# Fitting a minibinder to a Staphylococcus ComF family protein

How do you hold on to a surface where oily and charged groups sit side by side? That is the problem posed by this site on a ComF family protein from Staphylococcus. Proline, valine and phenylalanine lie among arginines, lysines and histidines, and a binder has to cover the former without stranding the latter away from water. Every structure and effect I describe comes from a predictive model rather than a measurement, so real binding may differ.

Here is the target: MRCHYCMKTYDEEVGIRSLFLKPKIVCISCDEAIQACRFNKEGRCPYCLGAYTSGYCRNCDHLNLSTQPFERINAIFHYQGFIKTLFHQYKFLQDVALAEIFAYYIKIPAHDIDFIVPMPSSRENDIKRTFNPVKTILDFQKIAYVDCLKMNVRPKQYTLTPSERFKVQNPIYFEHDESVICLENKSILLIDDIYTTGHTAHCAADVLLQQKVRKLSMLTFAR

And here is our starting minibinder, 64 residues long: MLEIKILEVDEGEKYWIAWIYATIGKVELEDFLALPKGISKEEAEKLAKKWLKENKEYYEDELN

The two are predicted to dock like this:
Amino acid sequence: MRCHYCMKTYDEEVGIRSLFLKPKIVCISCDEAIQACRFNKEGRCPYCLGAYTSGYCRNCDHLNLSTQPFERINAIFHYQGFIKTLFHQYKFLQDVALAEIFAYYIKIPAHDIDFIVPMPSSRENDIKRTFNPVKTILDFQKIAYVDCLKMNVRPKQYTLTPSERFKVQNPIYFEHDESVICLENKSILLIDDIYTTGHTAHCAADVLLQQKVRKLSMLTFAR
Amino acid sequence: MLEIKILEVDEGEKYWIAWIYATIGKVELEDFLALPKGISKEEAEKLAKKWLKENKEYYEDELN
């Protein structure tokens, strides 16, 4: 067996227990480094999972929400250690092959979810980047999703056309694809790759709530 | 060396949108902050700058 990350060879034993588990795709050293980053909710903000001290969450304070649009926010990994290294290589060095490793370790919940909506990537339409990190992982898992959110970027010119002005006023927008799926009264899972300040996620939540969804939950791969 | 700037603060429908541009070497990140509209544009700019100063480490982590 060859590790899909470090390329070192390793032995994979086949036994009765291994018949009920997925075959490994990385060596034990890489596997242990990934598992060490599993998210632990203990002592974290009950809403956004951020740093939390004596009932105070700075991230939530900065969001200044009148209501909390997500019924639940879950995270798979802490954005640290080897997970941070993998995401840097995947997103910023454009090593798309790493999606296979993420797809192996990430389990997307299906219970009480009607549709999965991936977070759009600002670089998805950029000449420098041609993939969406969330969609690519979902494609590896063969998980269906509704590609209904788009993200605008700020034009650099000082004077904006009416179309450009609308885009800078609406950094995330809803766009039907040709399949015409209605989200009204549906349970939606929004998926993002890295949750940081929560501003982008909550802008997306506002757009989805305008579609009159029944409830909205969020999963982030790293936090 | 990490460089972060607010490219512009635009008036959105529900928020002030502070557009962020961050770089380390050749690695680039485009982001935005959504700030409450009950304040002036100048106040939103100050909040965005304060947030960036307090969260500089996040952008270093994203880009490193």
């Amino acid at each position: 067996m060859r590790c899909h990350y470090c390329m070192k060879t390793y032995d994979e034993e086949v036994g009765i227990r291994s018949l009920f588990l997925k075959p490994k795709i990385v060596c034990i050293s890489c596997d242990e480094a990934i598992q060490a980053c599993r998210f632990n909710k203990e002592g974290r903000c009950p809403y956004c999972l951020g740093a939390y001290t004596s009932g105070y969450c700075r991230n939530c304070d900065h969001l200044n929400l009148s209501t909390q649009p997500f019924e639940r926010i879950n995270a798979i990994f802490h954005y640290q250690g080897f997970i941070k290294t993998l995401f840097h290589q995947y997103k910023f060095l454009q090593d798309v092959a790493l999606a296979e490793i993420f797809a192996y370790y990430i389990k997307i919940p299906a219970h009480d979810i009607d549709f999965i909506v991936p977070m759009p990537s600002s670089r998805e339409n950029d000449i420098k980047r041609t993939f969406n990190p969330v969609k690519t992982i979902l494609d590896f898992q063969k998980i269906a999703y509704v590609d209904c959110l788009k993200m605008n970027v700020r034009p650099k010119q000082y004077t904006l056309t009416p179309s450009e002005r609308f885009k800078v006023q609406n950094p995330i927008y809803f766009e039907h694809d040709e399949s015409v799926i209605c989200l009204e009264n549906k349970s939606i899972l929004l998926i993002d790759d890295i949750y940081t300040t929560g501003h982008t996620a909550h802008c997306a939540a506002d757009v989805l709530l305008q579609q009159k969804v029944r409830k909205l939950s969020m999963l982030t791969f790293a936090r | 060396m990490l460089e972060i700037k607010i490219l512009e603060v635009d008036e959105g429908e529900k928020y002030w949108i502070a557009w962020i541009y961050a770089t380390i070497g050749k690695v680039e990140l485009e982001d935005f902050l959504a700030l409450p509209k009950g304040i002036s544009k100048e106040e939103a700019e100050k909040l965005a700058k304060k947030w960036l100063k307090e969260n500089k480490e996040y952008y270093e982590d994203e880009l490193n």

It meets the target with three strands and a helix. We compare each mutant with the current lead, the best design so far, which at first is this starting sequence.

## The binder's strands

We begin with L to E at position 7. If we make this swap, predicted binding goes down sharply. The binder's L7, on the first strand, only grazes the target's R154, and the model cannot place the mutant with any confidence. A glutamate near an arginine sounds attractive, so why the loss? That faint contact doesn't explain it, though leucine may help support the binder's own fold.

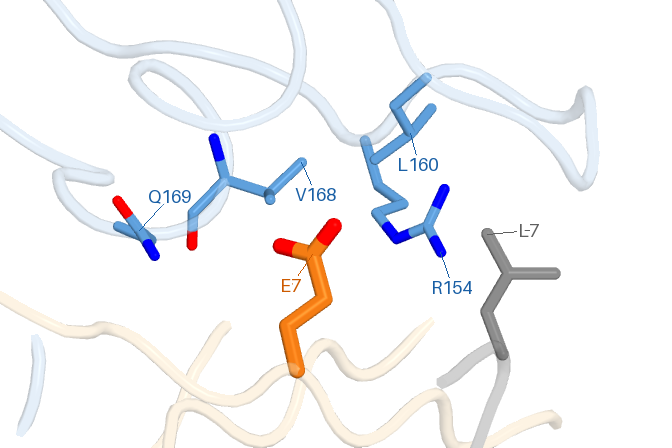
L to E at position 7, overlaid on the earlier pose, with the old side chain gray, the new one orange and the target's R154, L160, V168 and Q169 blue. Dashes in these pictures mark polar contacts in a single prediction; the description keeps to bonds found in a majority of the models.

Along the same strand, take D to A at position 10. This mutant's predicted affinity comes out about even with the current lead. The aspartate rests against the target's R154 and V168 and forms a salt bridge with R154. Alanine keeps only the V168 contact, but the binder's E8 now pairs with the target's R154 and R165. A neighboring acid seems to cover the loss. With no clear gain, we keep D10.

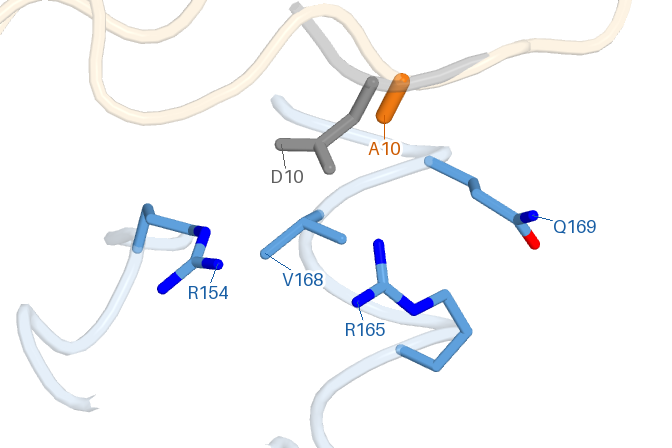
D to A at position 10, with the target's R154, R165, V168 and Q169.

With F to L at position 32, the binder is expected to grip far less well. Its F32, on the third strand, lies against the target's P171, I172, T200 and C203, a largely nonpolar patch. The mutant has no reliable pose. Leucine is hydrophobic too, so I infer that the size or flat shape of the ring matters.

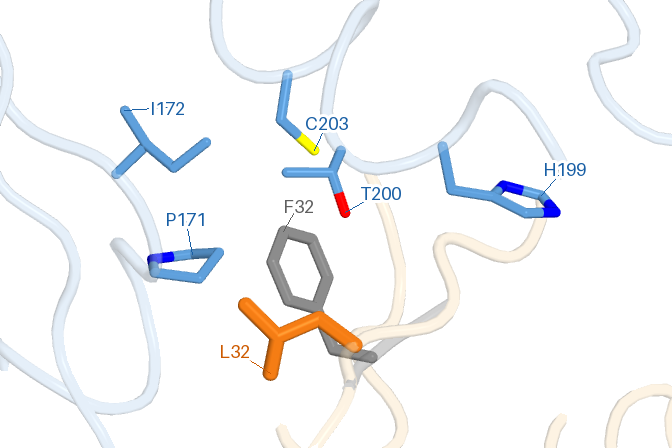
F to L at position 32, overlaid on the earlier pose, with the target's P171, I172, H199, T200 and C203.

## The binder's helix

Now E to I at position 62. The modelled interaction gains a great deal of strength over the current lead. Glutamate only brushes the target's Y79, K91, F92 and T196. Isoleucine settles against F92 and T196, and its backbone hydrogen bonds to Y79. Elsewhere, the binder's L63 meets F92, and its E30 gains a hydrogen bond to the target's S122. A branched hydrocarbon probably suits this aromatic neighborhood better than a charge that prefers water. This mutant becomes the current lead.

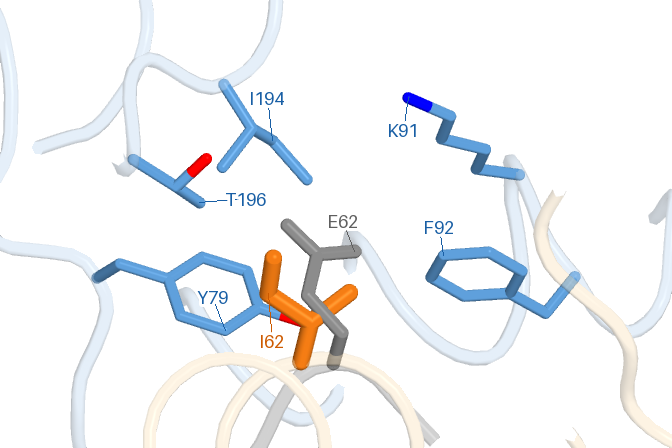
E to I at position 62, with the target's Y79, K91, F92, I194 and T196.

For I to A at position 62, predicted binding is much lower. Alanine still touches the target's F92, but the T196 contact and the bond to Y79 disappear, and the pose shifts. The binder's V27 leaves F92 and its D10 stops packing against R154; new contacts, such as its F32 with the target's M151, don't compensate. Removing the charge is apparently only part of the story, and the position also needs nonpolar bulk. I62 stays.

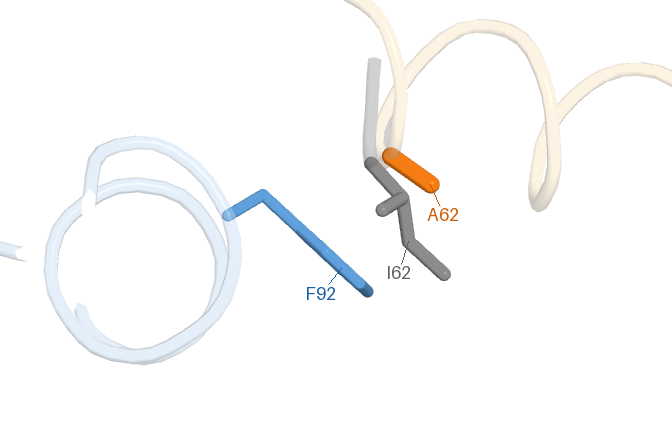
I to A at position 62, with the old binder overlaid on the new pose beside the target's F92.

Further back along the helix comes E to Y at position 54. If we apply it, computed binding stays roughly flat. Glutamate and tyrosine both merely skim the target's R58. Either could in principle pair with an arginine, but neither really engages it, so we keep the current lead.

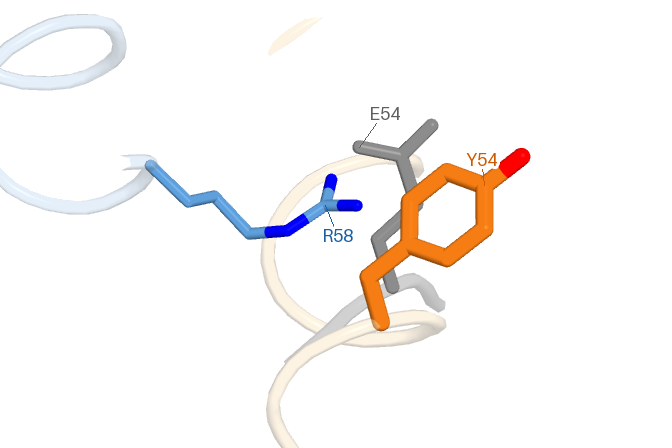
E to Y at position 54, beside the target's R58.

## The second and third strands

Consider W to H at position 19. Set against the current lead, predicted affinity comes out far behind. The binder's W19, on the second strand, spreads across the target's N152, V153, R154, V168 and P171. With histidine, the model finds no convincing arrangement. A smaller, more polar ring probably cannot cover what tryptophan's fused rings do.

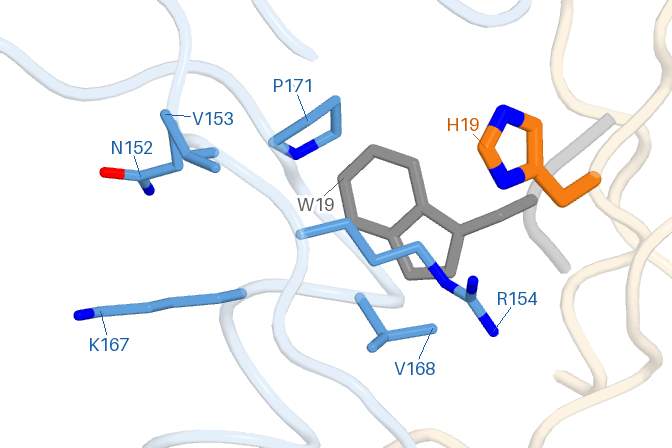
W to H at position 19, with the target's N152, V153, R154, K167, V168 and P171.

With F to N at position 32, the modelled grip is far weaker. The phenylalanine's packing around the target's P171 and I172 gives way to an uncertain pose. Asparagine is short and wants hydrogen bonds, which this patch is probably ill equipped to supply.

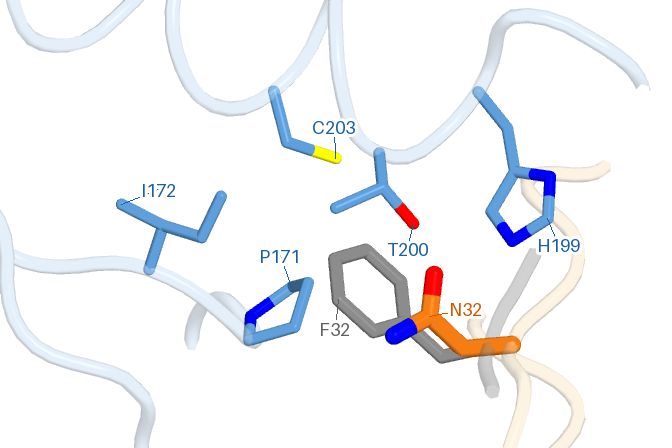
F to N at position 32, with the target's P171, I172, H199, T200 and C203.

Next is A to D at position 34. The predicted interaction loses much of its strength. The binder's A34, on the third strand, hydrogen bonds to the target's H199 through its backbone, and the mutant has no dependable pose. Aspartate has the same backbone, so suspicion falls on its side chain, which may put a charge where water cannot easily reach.

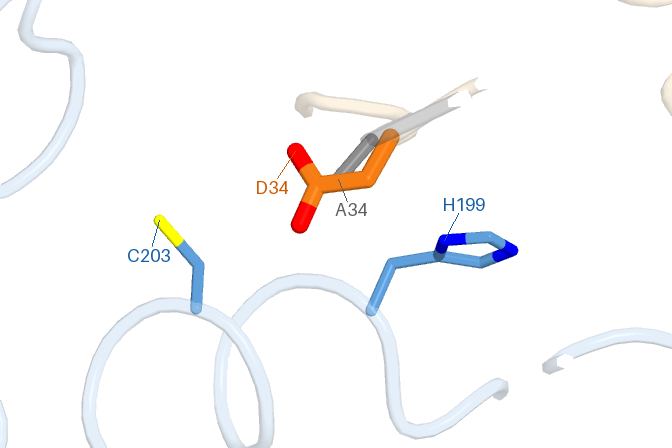
A to D at position 34, overlaid on the earlier pose, with the target's H199 and C203.

For F to P at position 32, computed binding is far lower. Again we have no trustworthy pose in place of the ring's contacts with the target's P171, I172, T200 and C203. Proline lacks phenylalanine's reach, and with no backbone NH it may also disturb the strand.

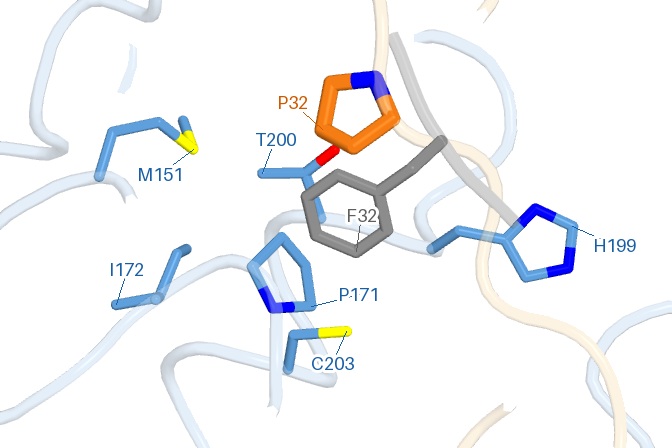
F to P at position 32, with the target's M151, P171, I172, H199, T200 and C203.

## The C terminus

Take N to G at position 64. If we make this swap, predicted binding hardly moves. The binder's terminal residue has only glancing contact with the target's K84 and H88, before and after, so its side chain seems to contribute little. The binder's E30 picks up packing against the target's R123, to no clear benefit, and the current lead stands.

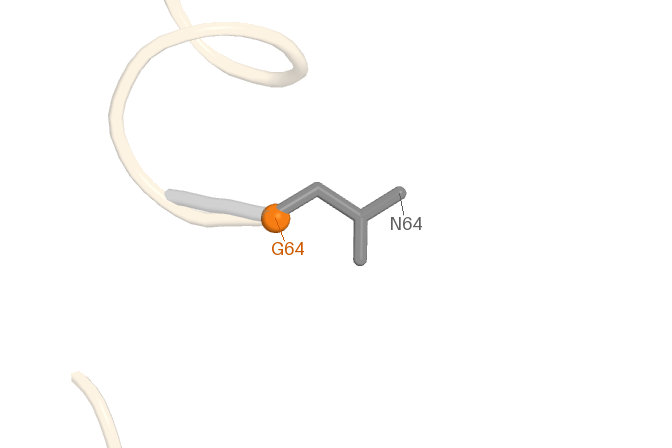
N to G at position 64, with no target residue near enough to draw.

## Across the sheet

We return to the first strand for D to Q at position 10. The mutant's expected affinity comes out far behind the current lead. Glutamine gives up the target's R154 and V168, salt bridge included, and lies against P155. The binder's L7 gains contact with R154, but its W19 loses V168 and its E30 loses the bond to S122.

Remember that alanine was tolerated here, so losing this acid cannot be the whole explanation. Perhaps the longer side chain unsettles its neighbors, and this time E8 gains no replacement salt bridge.

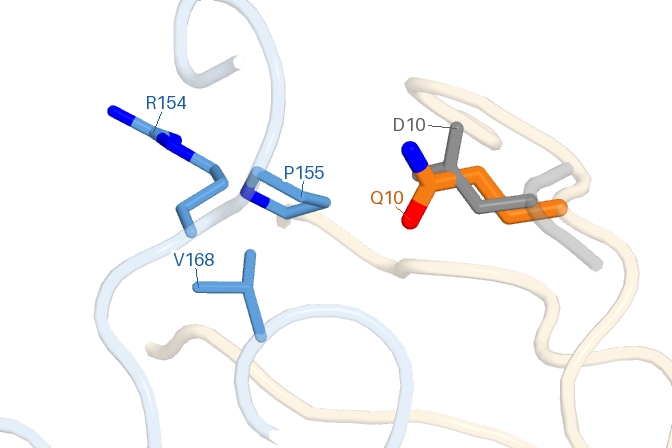
D to Q at position 10, with the target's R154, P155 and V168.

With F to A at position 32, the binder's predicted hold is much poorer. A methyl group replaces the ring that covers the target's P171, I172, T200 and C203, and the model cannot settle on a pose. Together with leucine, asparagine and proline, this suggests the patch needs a broad nonpolar face.

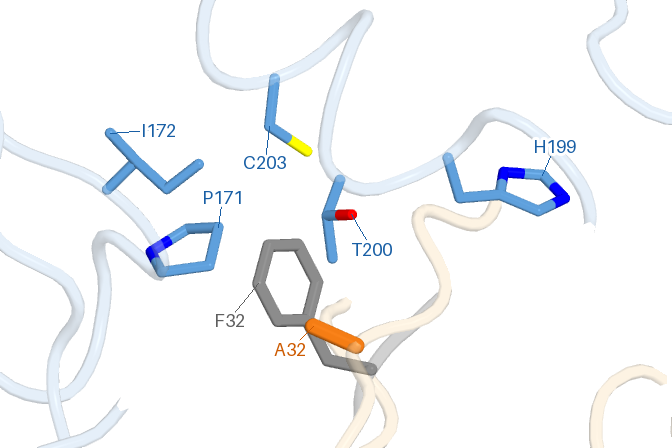
F to A at position 32, with the target's P171, I172, H199, T200 and C203.

Now E to Y at position 11. The computed interaction loses considerable strength against the current lead. The binder's E11, on the first strand, only grazes the target's Q169, and tyrosine just grazes Q169 and F166. Farther away, the bond from the binder's E30 to the target's S122 disappears. These small changes don't account for so large a drop.

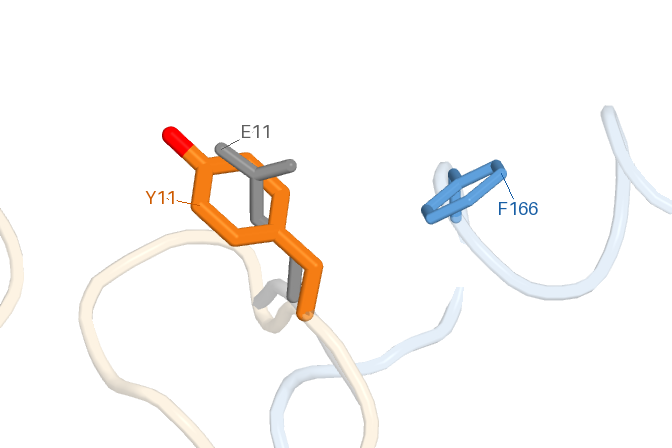
E to Y at position 11, beside the target's F166.

For A to M at position 34, predicted binding is higher. Methionine keeps the backbone hydrogen bond to the target's H199 and adds side-chain packing against H199, H202 and C203. A long, flexible, uncharged chain seems to fill space that alanine leaves open, without the burial cost we suspected for aspartate. This mutant, which also carries I62, becomes the current lead.

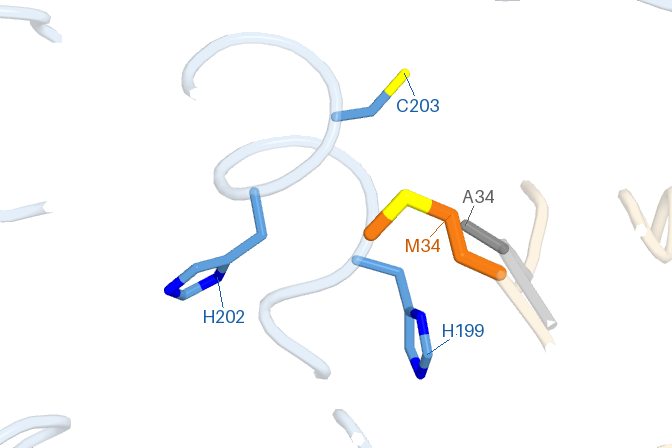
A to M at position 34, with the target's H199, H202 and C203.

On the same strand, we try E to D at position 30. If we shorten the acid this way, modelled binding stays about level. Glutamate hydrogen bonds to the target's S122, forms a salt bridge with R123 and rests on V153. Aspartate keeps all but the S122 bond, which therefore looks dispensable. We stay with E30.

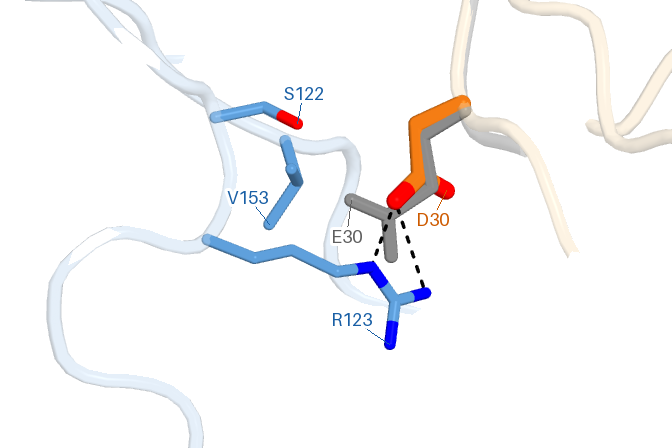
E to D at position 30, with the target's S122, R123 and V153.

Then comes W to Q at position 19. Its predicted affinity falls far behind the current lead. Tryptophan here both covers its patch and hydrogen bonds to the backbone of the target's V168. Glutamine retains V153 and R154 and bonds to the R154 backbone, but lets go of N152, V168 and P171. Other contacts rearrange too: the binder's F32 loses the target's I172, while its D31 gains a bond to T200. As with histidine, a polar group seems a poor substitute for a wide aromatic surface.

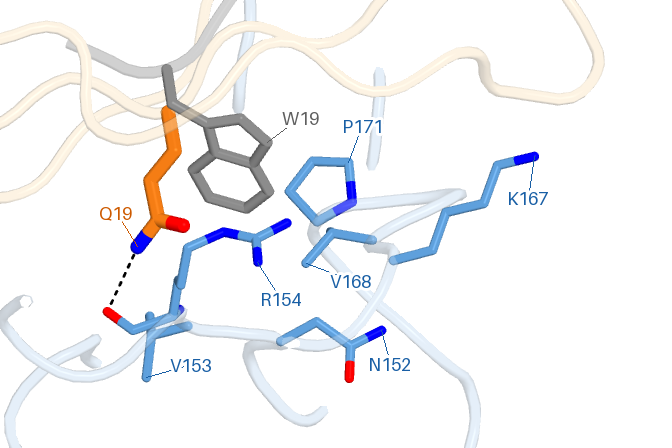
W to Q at position 19, with the target's N152, V153, R154, K167, V168 and P171.

## The start of the helix

With K to E at position 41, the binder is predicted to grip less well. Neither residue makes lasting contact with the target. The binder's E28 gains a salt bridge to the target's K128, while its D10 loses packing on R154 and V168 and its W19 loses N152. The charge reversal may act indirectly, but the contacts don't show how. We keep K41.

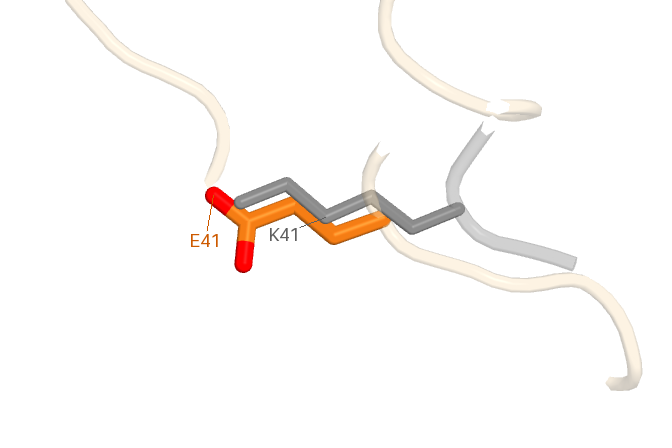
K to E at position 41, with no target residue near enough to draw.

## The whole interface

The best design carries two swaps, E to I at position 62 and A to M at position 34. Its interface is modelled with confidence, and it is predicted to bind far better than the start.

Its sequence is: MLEIKILEVDEGEKYWIAWIYATIGKVELEDFLMLPKGISKEEAEKLAKKWLKENKEYYEDILN

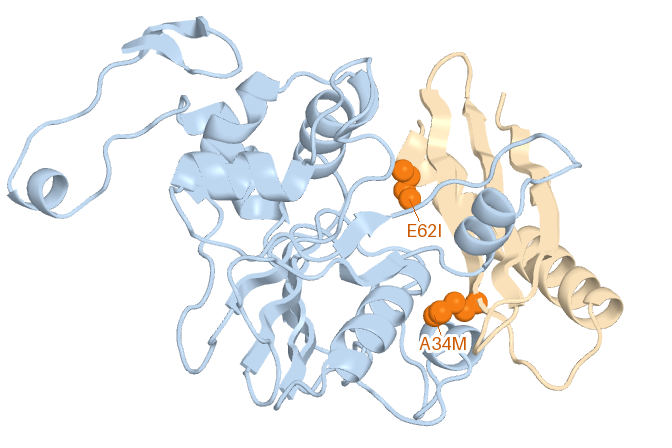
The whole final complex, with the target pale blue, the binder pale orange and the side chains that differ from the start as orange spheres.

So what does this target want? The predictions favor two broad aromatic side chains on the binder: W19 over the target's V153, R154, V168 and P171, and F32 against P171, I172, T200 and C203. They also favor sizeable nonpolar side chains at two other binder positions: methionine at 34, along the target's H199, H202 and C203, and isoleucine at 62, against F92 and T196.

Around these, the binder's D10 and E30 pair with the target's R154 and R123, although alanine at 10 and aspartate at 30 do about as well. Binder positions 54 and 64 each tolerate the swap tried.

The predictions argue against smaller or more polar residues at binder positions 19 and 32, an acid at 34 or 62, alanine at 62 and glutamine at 10. They also favor keeping L7, E11 and K41, a reminder that a residue can matter while making little or no contact with the target.